Engineer: This site poses a problem of covering exposed hydrophobic side chains while accommodating the charges and backbone groups around them. The target is a winged helix-turn-helix domain-containing protein from Clostridia, possibly just one domain of it, and the binder is an 89-residue minibinder.

Target: MDLTPMEFDILLLLAYRPGQVFTARQIYEAVAADSFDASWTGISSMVYKLRRKLGADIIETVRGHGYRFTPK

Starting binder: SRNAEVAKGYEMLSEAFLEGGAEAVVKNMPKYVEKLKDLSITATAGTFVMGFVNYVRIRKIPLTPGELREESMKLAELVVKVVKELEAQ

Predicted structure:
Amino acid sequence: MDLTPMEFDILLLLAYRPGQVFTARQIYEAVAADSFDASWTGISSMVYKLRRKLGADIIETVRGHGYRFTPK
Amino acid sequence: SRNAEVAKGYEMLSEAFLEGGAEAVVKNMPKYVEKLKDLSITATAGTFVMGFVNYVRIRKIPLTPGELREESMKLAELVVKVVKELEAQ
């Protein structure tokens, strides 16, 4: 599986609560709290990469609010 | 149609994984992988992990967050192994 540990943790976070919108800060606090070099401003890049690796339509960007898992 | 049949297969595979581990996954997975052949290996494994996470949530399987992560990673690795073996044939 070609996911980084943090990308994998984002997948688990979102998939466990389908439909719930998570802000970039909420994602960061859930998956990167103990990561020395990660910042919550990098979460959008990780979600973009995760979305592309998984196939586009299962993680939705809710503009101005965050991200949610929306299985089809 | 397509996702409903596949979603049911993921629930059955998730139950088999928790009960019988790697051996149960290897035995049962090939029939589901063929239905997903237009996906990448990573997308295929991610699909099974998402089904597993949903199964654990819906069935209220008593896993801690760490256990959920560990079991989900084991499942992902097994899916990758099986897909690679099928592609090598």
């Amino acid at each position: 599986m070609d996911l980084t540990p943090m990308e994998f943790d984002i997948l688990l976070l979102l998939a466990y609560r389908p439909g719930q919108v998570f802000t970039a800060r909420q994602i960061y606090e859930a998956v990167a709290a103990d990561s020395f070099d990660a910042s919550w401003t990098g979460i959008s890049s990780m979600v973009y990469k995760l979305r592309r690796k998984l196939g586009a339509d299962i993680i939705e960007t809710v503009r101005g609010h965050g991200y949610r898992f929306t299985p089809k | 149609s397509r996702n409903a049949e596949v979603a049911k297969g993921y629930e059955m595979l998730s139950e088999a994984f928790l009960e019988g581990g790697a051996e149960a996954v290897v035995k049962n997975m090939p029939k589901y992988v063929e239905k997903l052949k237009d996906l990448s290996i990573t997308a295929t494994a991610g699909t099974f992990v998402m089904g597993f996470v949903n199964y654990v949530r819906i069935r209220k399987i008593p896993l801690t967050p760490g256990e959920l992560r560990e079991e989900s990673m084991k499942l992902a690795e097994l899916v990758v192994k099986v897909v690679k073996e099928l592609e090598a044939q």

How do they meet?

Analyst: All structures and binding outcomes here are computed, with nothing measured. The binder's third helix runs from the target's N-terminal M1, D2 and L3 across F8 and L11 to A15 and Y16, also reaching L54, I58 and F69. Its fourth helix meets target M1, F8, D9, L12 and Y16. Each step mutates the binder and is compared with the incumbent, the best design so far.

Engineer: Is R57->Y a favourable mutation?

Analyst: No, it is predicted to be strongly unfavourable. In the third helix, R57 lies against target Y16 and P18 and hydrogen-bonds to the Y16 backbone. Tyrosine keeps only the contact with Y16. Binder M50 gains target A15, but binder R69 and S72 lose some packing. The rigid ring probably cannot reproduce arginine's flexible reach.

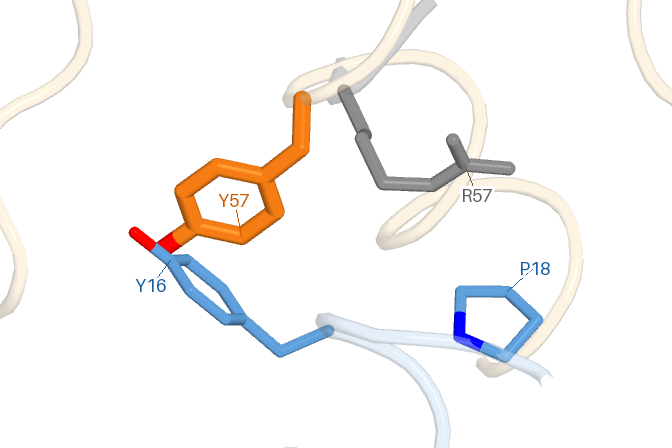
R57->Y beside target Y16 and P18, with the old side chain gray, the new one orange and target residues blue. Only one of the repeated predictions is pictured each time, with dashes for its possible hydrogen bonds; the text follows the consensus of the predictions, so the two can differ.

Engineer: How does R69->D alter the interaction?

Analyst: It greatly diminishes it in the prediction, leaving no reliable binding pose. R69, in the fourth helix, forms a salt bridge with target D9 and rests against L12. Aspartate is much shorter and would face D9 with a like charge.

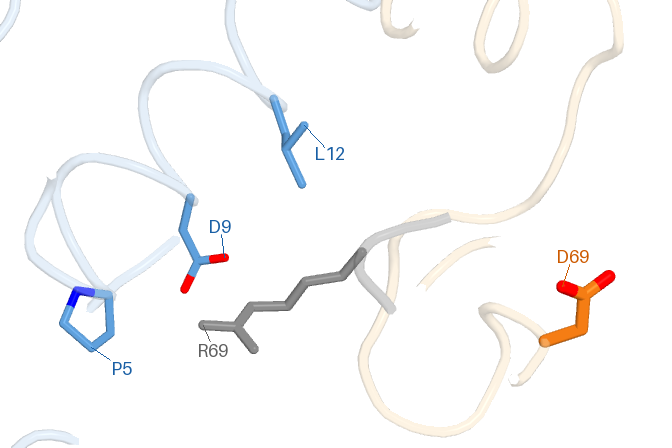
R69->D overlaid on the earlier design's pose, near target P5, D9 and L12.

Engineer: Does A45->Y + G46->L + V53->Y favour binding or disfavour it?

Analyst: The model disfavours it. All three enlarge third-helix residues. Y45 keeps target M1 and adds hydrogen bonds to D2 and L3. L46 meets L3 and L54, which glycine hardly reached or missed. Y53 keeps A15 but trades Y16 for L11 and L12. Binder N3 gains target A56 and D57, while binder T42 loses its bond to the D2 backbone. The bulk may shift the helix, though no single mutation can be blamed.

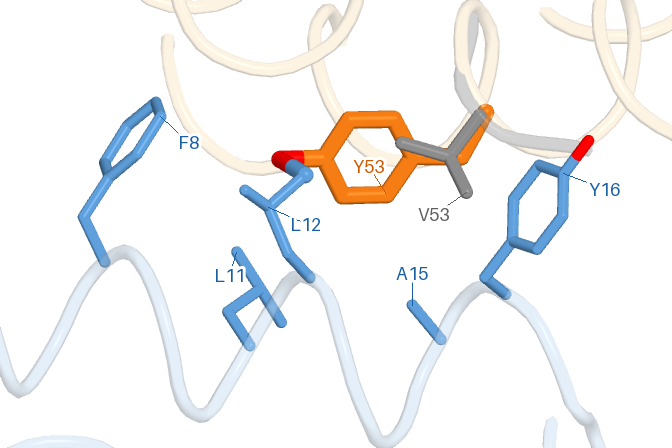
V53->Y with target F8, L11, L12, A15 and Y16.

Engineer: Can R69->Q out-bind the incumbent?

Analyst: No, it is predicted to fall far short, with no dependable pose. Glutamine is polar and uncharged, so it cannot keep arginine's salt bridge to target D9. Since it does not repel D9 either, the loss of positive charge or reach seems costly in itself.

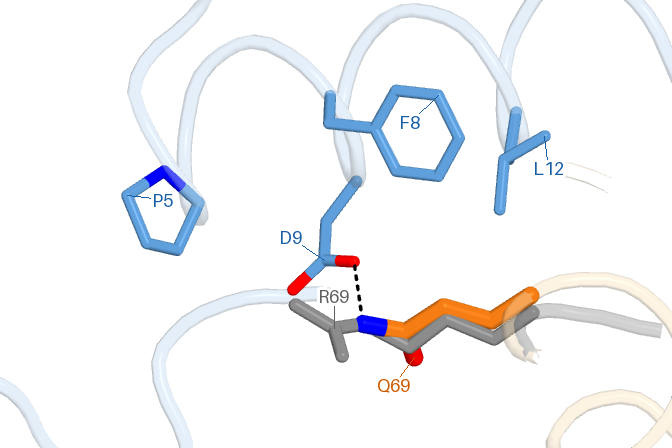
R69->Q with target P5, F8, D9 and L12.

Engineer: Is E34->K + T42->K + N54->A favourable?

Analyst: No, it is modelled as highly unfavourable, and the docking becomes uncertain. Binder E34, in the second helix, and N54, in the third, have no consistent target contacts. T42 touches target D2 and L3 and bonds to the D2 backbone. A long lysine may fit poorly there, but the other mutations could also affect the binder's fold.

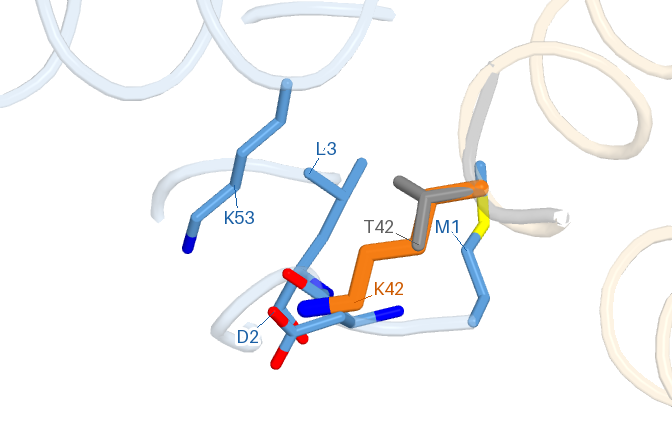
T42->K overlaid on the earlier design's pose, near target M1, D2, L3 and K53.

Engineer: What does S72->F do to the interaction?

Analyst: The predicted interaction is sharply diminished, and no convincing pose emerges. This fourth-helix serine already fits against target F8 and L12. Those neighbours suit phenylalanine chemically, so the likely problem is lack of room.

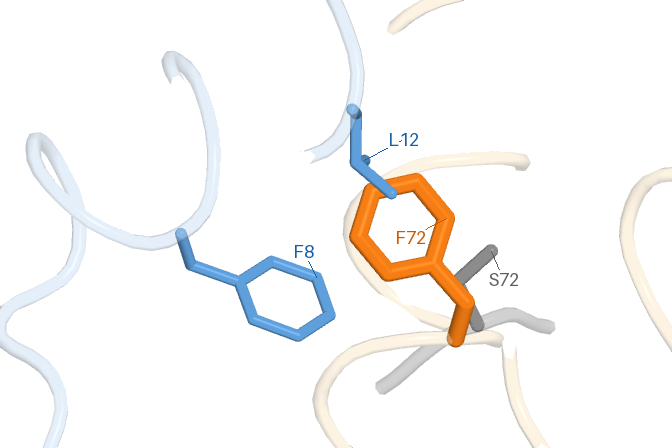
S72->F overlaid on the earlier design's pose, beside target F8 and L12.

Engineer: Does R69->E + S72->N + M73->H favour binding or disfavour it?

Analyst: The prediction heavily disfavours it, and the binder finds no settled placement. Glutamate puts a negative charge by target D9, asparagine enlarges the residue against F8 and L12, and histidine replaces methionine's nonpolar contact with F8. Given the earlier mutations of R69, losing arginine might be enough to explain this.

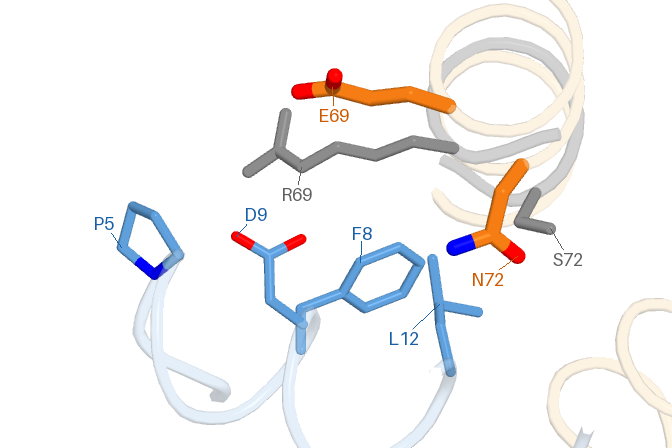
R69->E + S72->N overlaid on the earlier design's pose, with target P5, F8, D9 and L12.

Engineer: Can A45->K beat the incumbent?

Analyst: No, its expected binding is far poorer, with no trustworthy pose. Alanine's methyl group sits against target M1. Lysine would bring a long, charged side chain to that nonpolar contact, and nearby target D2 apparently does not compensate.

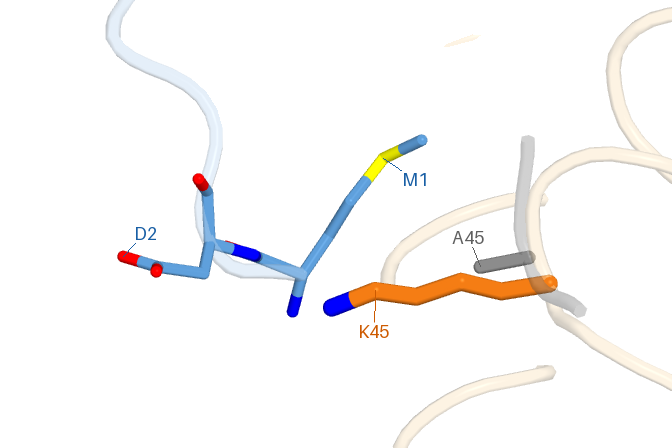
A45->K overlaid on the earlier design's pose, beside target M1 and D2.

Engineer: Is A43->K a favourable change?

Analyst: Yes, it is predicted to be favourable and becomes the incumbent. Both alanine and lysine at this third-helix position touch target L54, lysine perhaps through its hydrocarbon stem. The only other difference is that binder T42 loses target L3, so the contacts do not explain the gain.

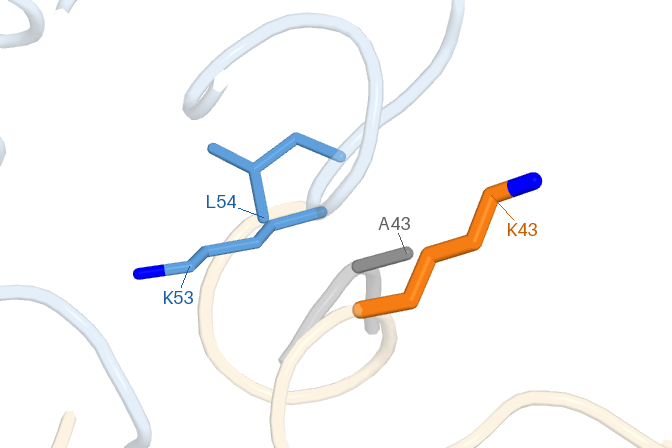
A43->K with target K53 and L54.

Engineer: How does T42->N + K43->L + R69->Y alter the interaction?

Analyst: The computed interaction is much diminished, and the pose is no longer reliable. Asparagine replaces the threonine bonded to target D2, leucine replaces the lysine against L54, and tyrosine cannot form a salt bridge with D9. That last loss is a plausible cause, although the effects cannot be separated.

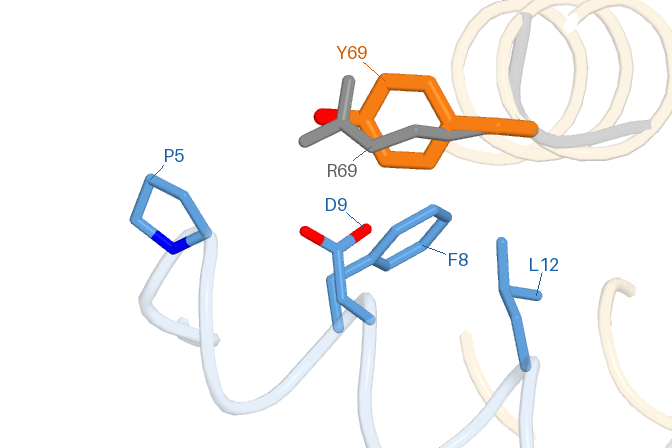
R69->Y overlaid on the earlier design's pose, near target P5, F8, D9 and L12.

Engineer: Does T42->M + V53->M + L68->F favour binding or disfavour it?

Analyst: It strongly disfavours predicted binding, and no clear pose remains. Methionine removes the hydroxyl of T42 beside target D2. V53 contacts target A15 and Y16, and fourth-helix L68 also leans on Y16. Enlarging both may crowd that tyrosine, but none of these mutations is isolated.

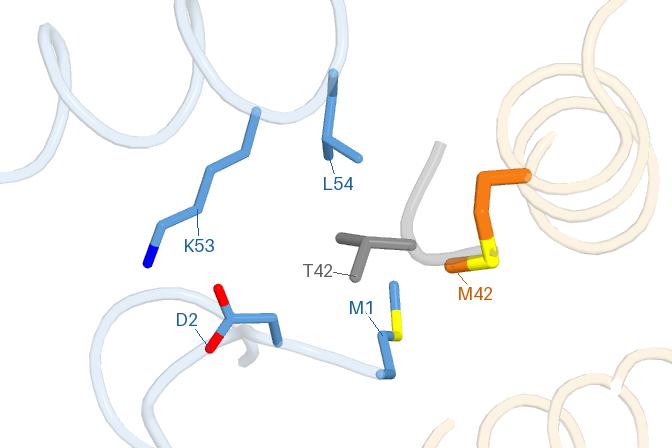
T42->M overlaid on the earlier design's pose, with target M1, D2, K53 and L54.

Engineer: Can K43->A + G46->A + L78->K out-bind the incumbent?

Analyst: Yes, in the prediction it can, and it takes over as incumbent. Position 43 returns to alanine and still touches target L54. A46 grazes target M1 and L54, as glycine did, and now L11 too. Fourth-helix position 78 has no consistent target contact as leucine or lysine. Binder Y10 gains target F69 and P71, and T42 regains L3. Alanine may steady the helix better than glycine, but credit belongs to the combination.

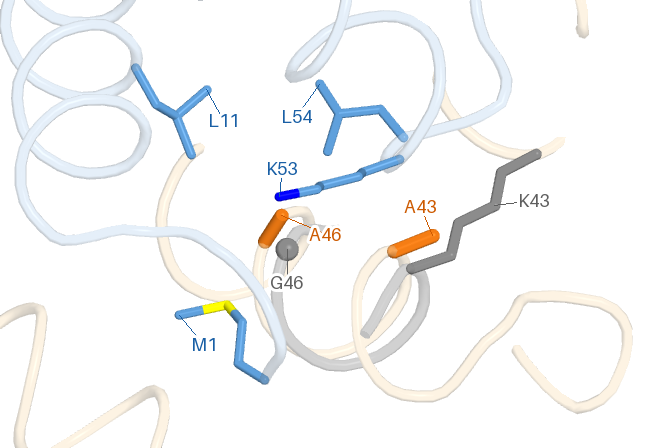
K43->A + G46->A with target M1, L11, K53 and L54.

Engineer: Is R2->Q favourable?

Analyst: It is predicted to be about neutral, so the incumbent stays. In the binder's N-terminal loop, R2 has no lasting target contact. Glutamine bonds to the backbone of target L54 and touches G55. A bond at a flexible, exposed end may offer little over a bond to water.

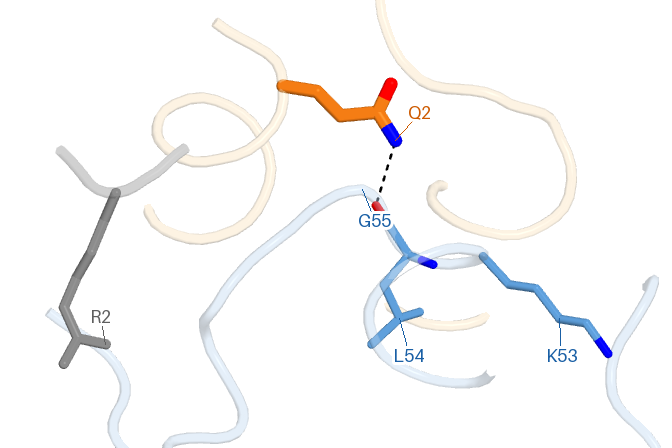
R2->Q near target K53, L54 and G55, with the old binder overlaid on the new pose.

Engineer: What does V49->P + S72->E + M73->K do to the interaction?

Analyst: It is severely diminished in the model, with no credible pose. All three original residues contact target F8. Proline tends to disrupt a helix, and the other two mutations bring charges against the aromatic ring. Any of these could contribute.

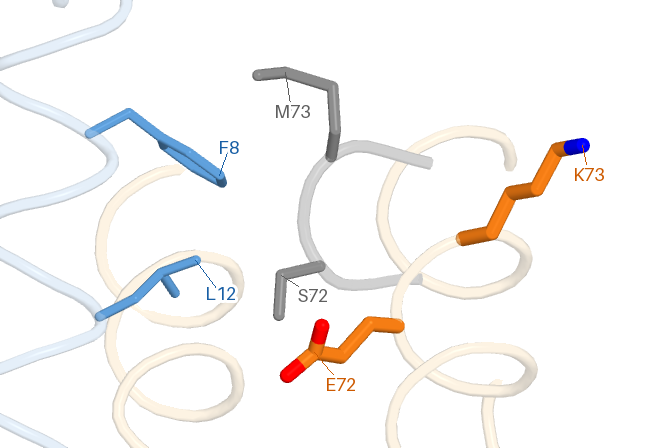
S72->E + M73->K overlaid on the earlier design's pose, beside target F8 and L12.

Engineer: Does M50->V favour binding or disfavour it?

Analyst: The prediction disfavours it. Methionine extends from the third helix to target L11, I58 and F69, whereas valine retains only F69. Binder A76 also loses target M1. Valine is nonpolar too, but seems too short to fill the space.

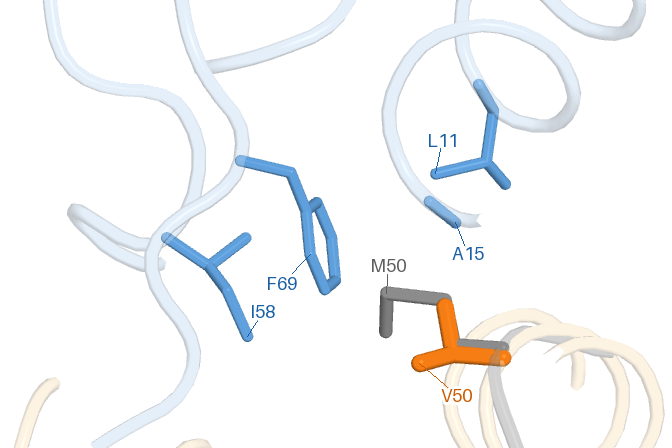
M50->V with target L11, A15, I58 and F69.

Engineer: Can R2->S out-bind the incumbent?

Analyst: No, the prediction is roughly a tie, and the incumbent stays. Serine bonds to the backbone of target G55, where arginine had no stable partner. As with glutamine, an added bond from this loop seems to matter little.

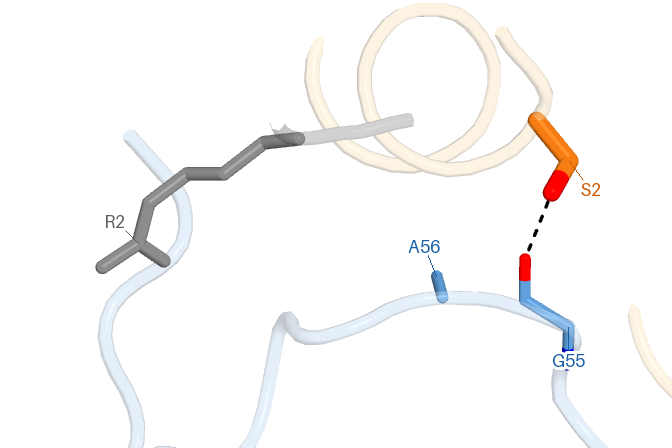
R2->S near target G55 and A56, with the old binder overlaid on the new pose.

Engineer: Which design is best overall?

Analyst: The one carrying G46->A + L78->K, with position 43 back at its original alanine. It has a confidently modelled interface and is predicted to bind far better than the start.

Final binder: SRNAEVAKGYEMLSEAFLEGGAEAVVKNMPKYVEKLKDLSITATAATFVMGFVNYVRIRKIPLTPGELREESMKLAEKVVKVVKELEAQ

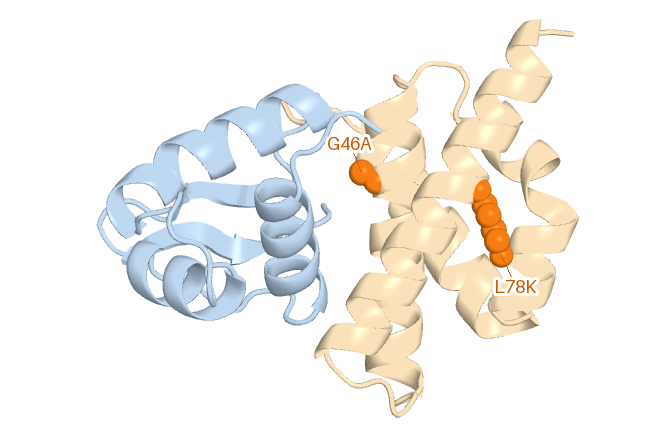
The whole final complex, with the target pale blue, the binder pale orange and side chains that differ from the start as orange spheres.

Engineer: What does this target want from a binder?

Analyst: The predictions favour a close nonpolar fit with polar partners at its edges. Single mutations make the clearest case for binder R69 opposite target D9, long and flexible R57 by Y16 and P18, and M50 reaching L11, I58 and F69. They also favour small A45 against target M1 and small S72 against F8 and L12.

The best model additionally has binder T42 bonding to target D2, V49 and M73 covering F8, and V53 and L68 flanking Y16. Mutations there come only in groups, so each residue's importance is less certain. The same caution applies to A46 and K78. Position 43 accepts alanine or lysine beside target L54, and extra hydrogen bonds from position 2 bring no clear predicted benefit.

The predictions argue against removing the arginine opposite D9, shortening M50, putting tyrosine at 57, or placing lysine at 45 or phenylalanine at 72.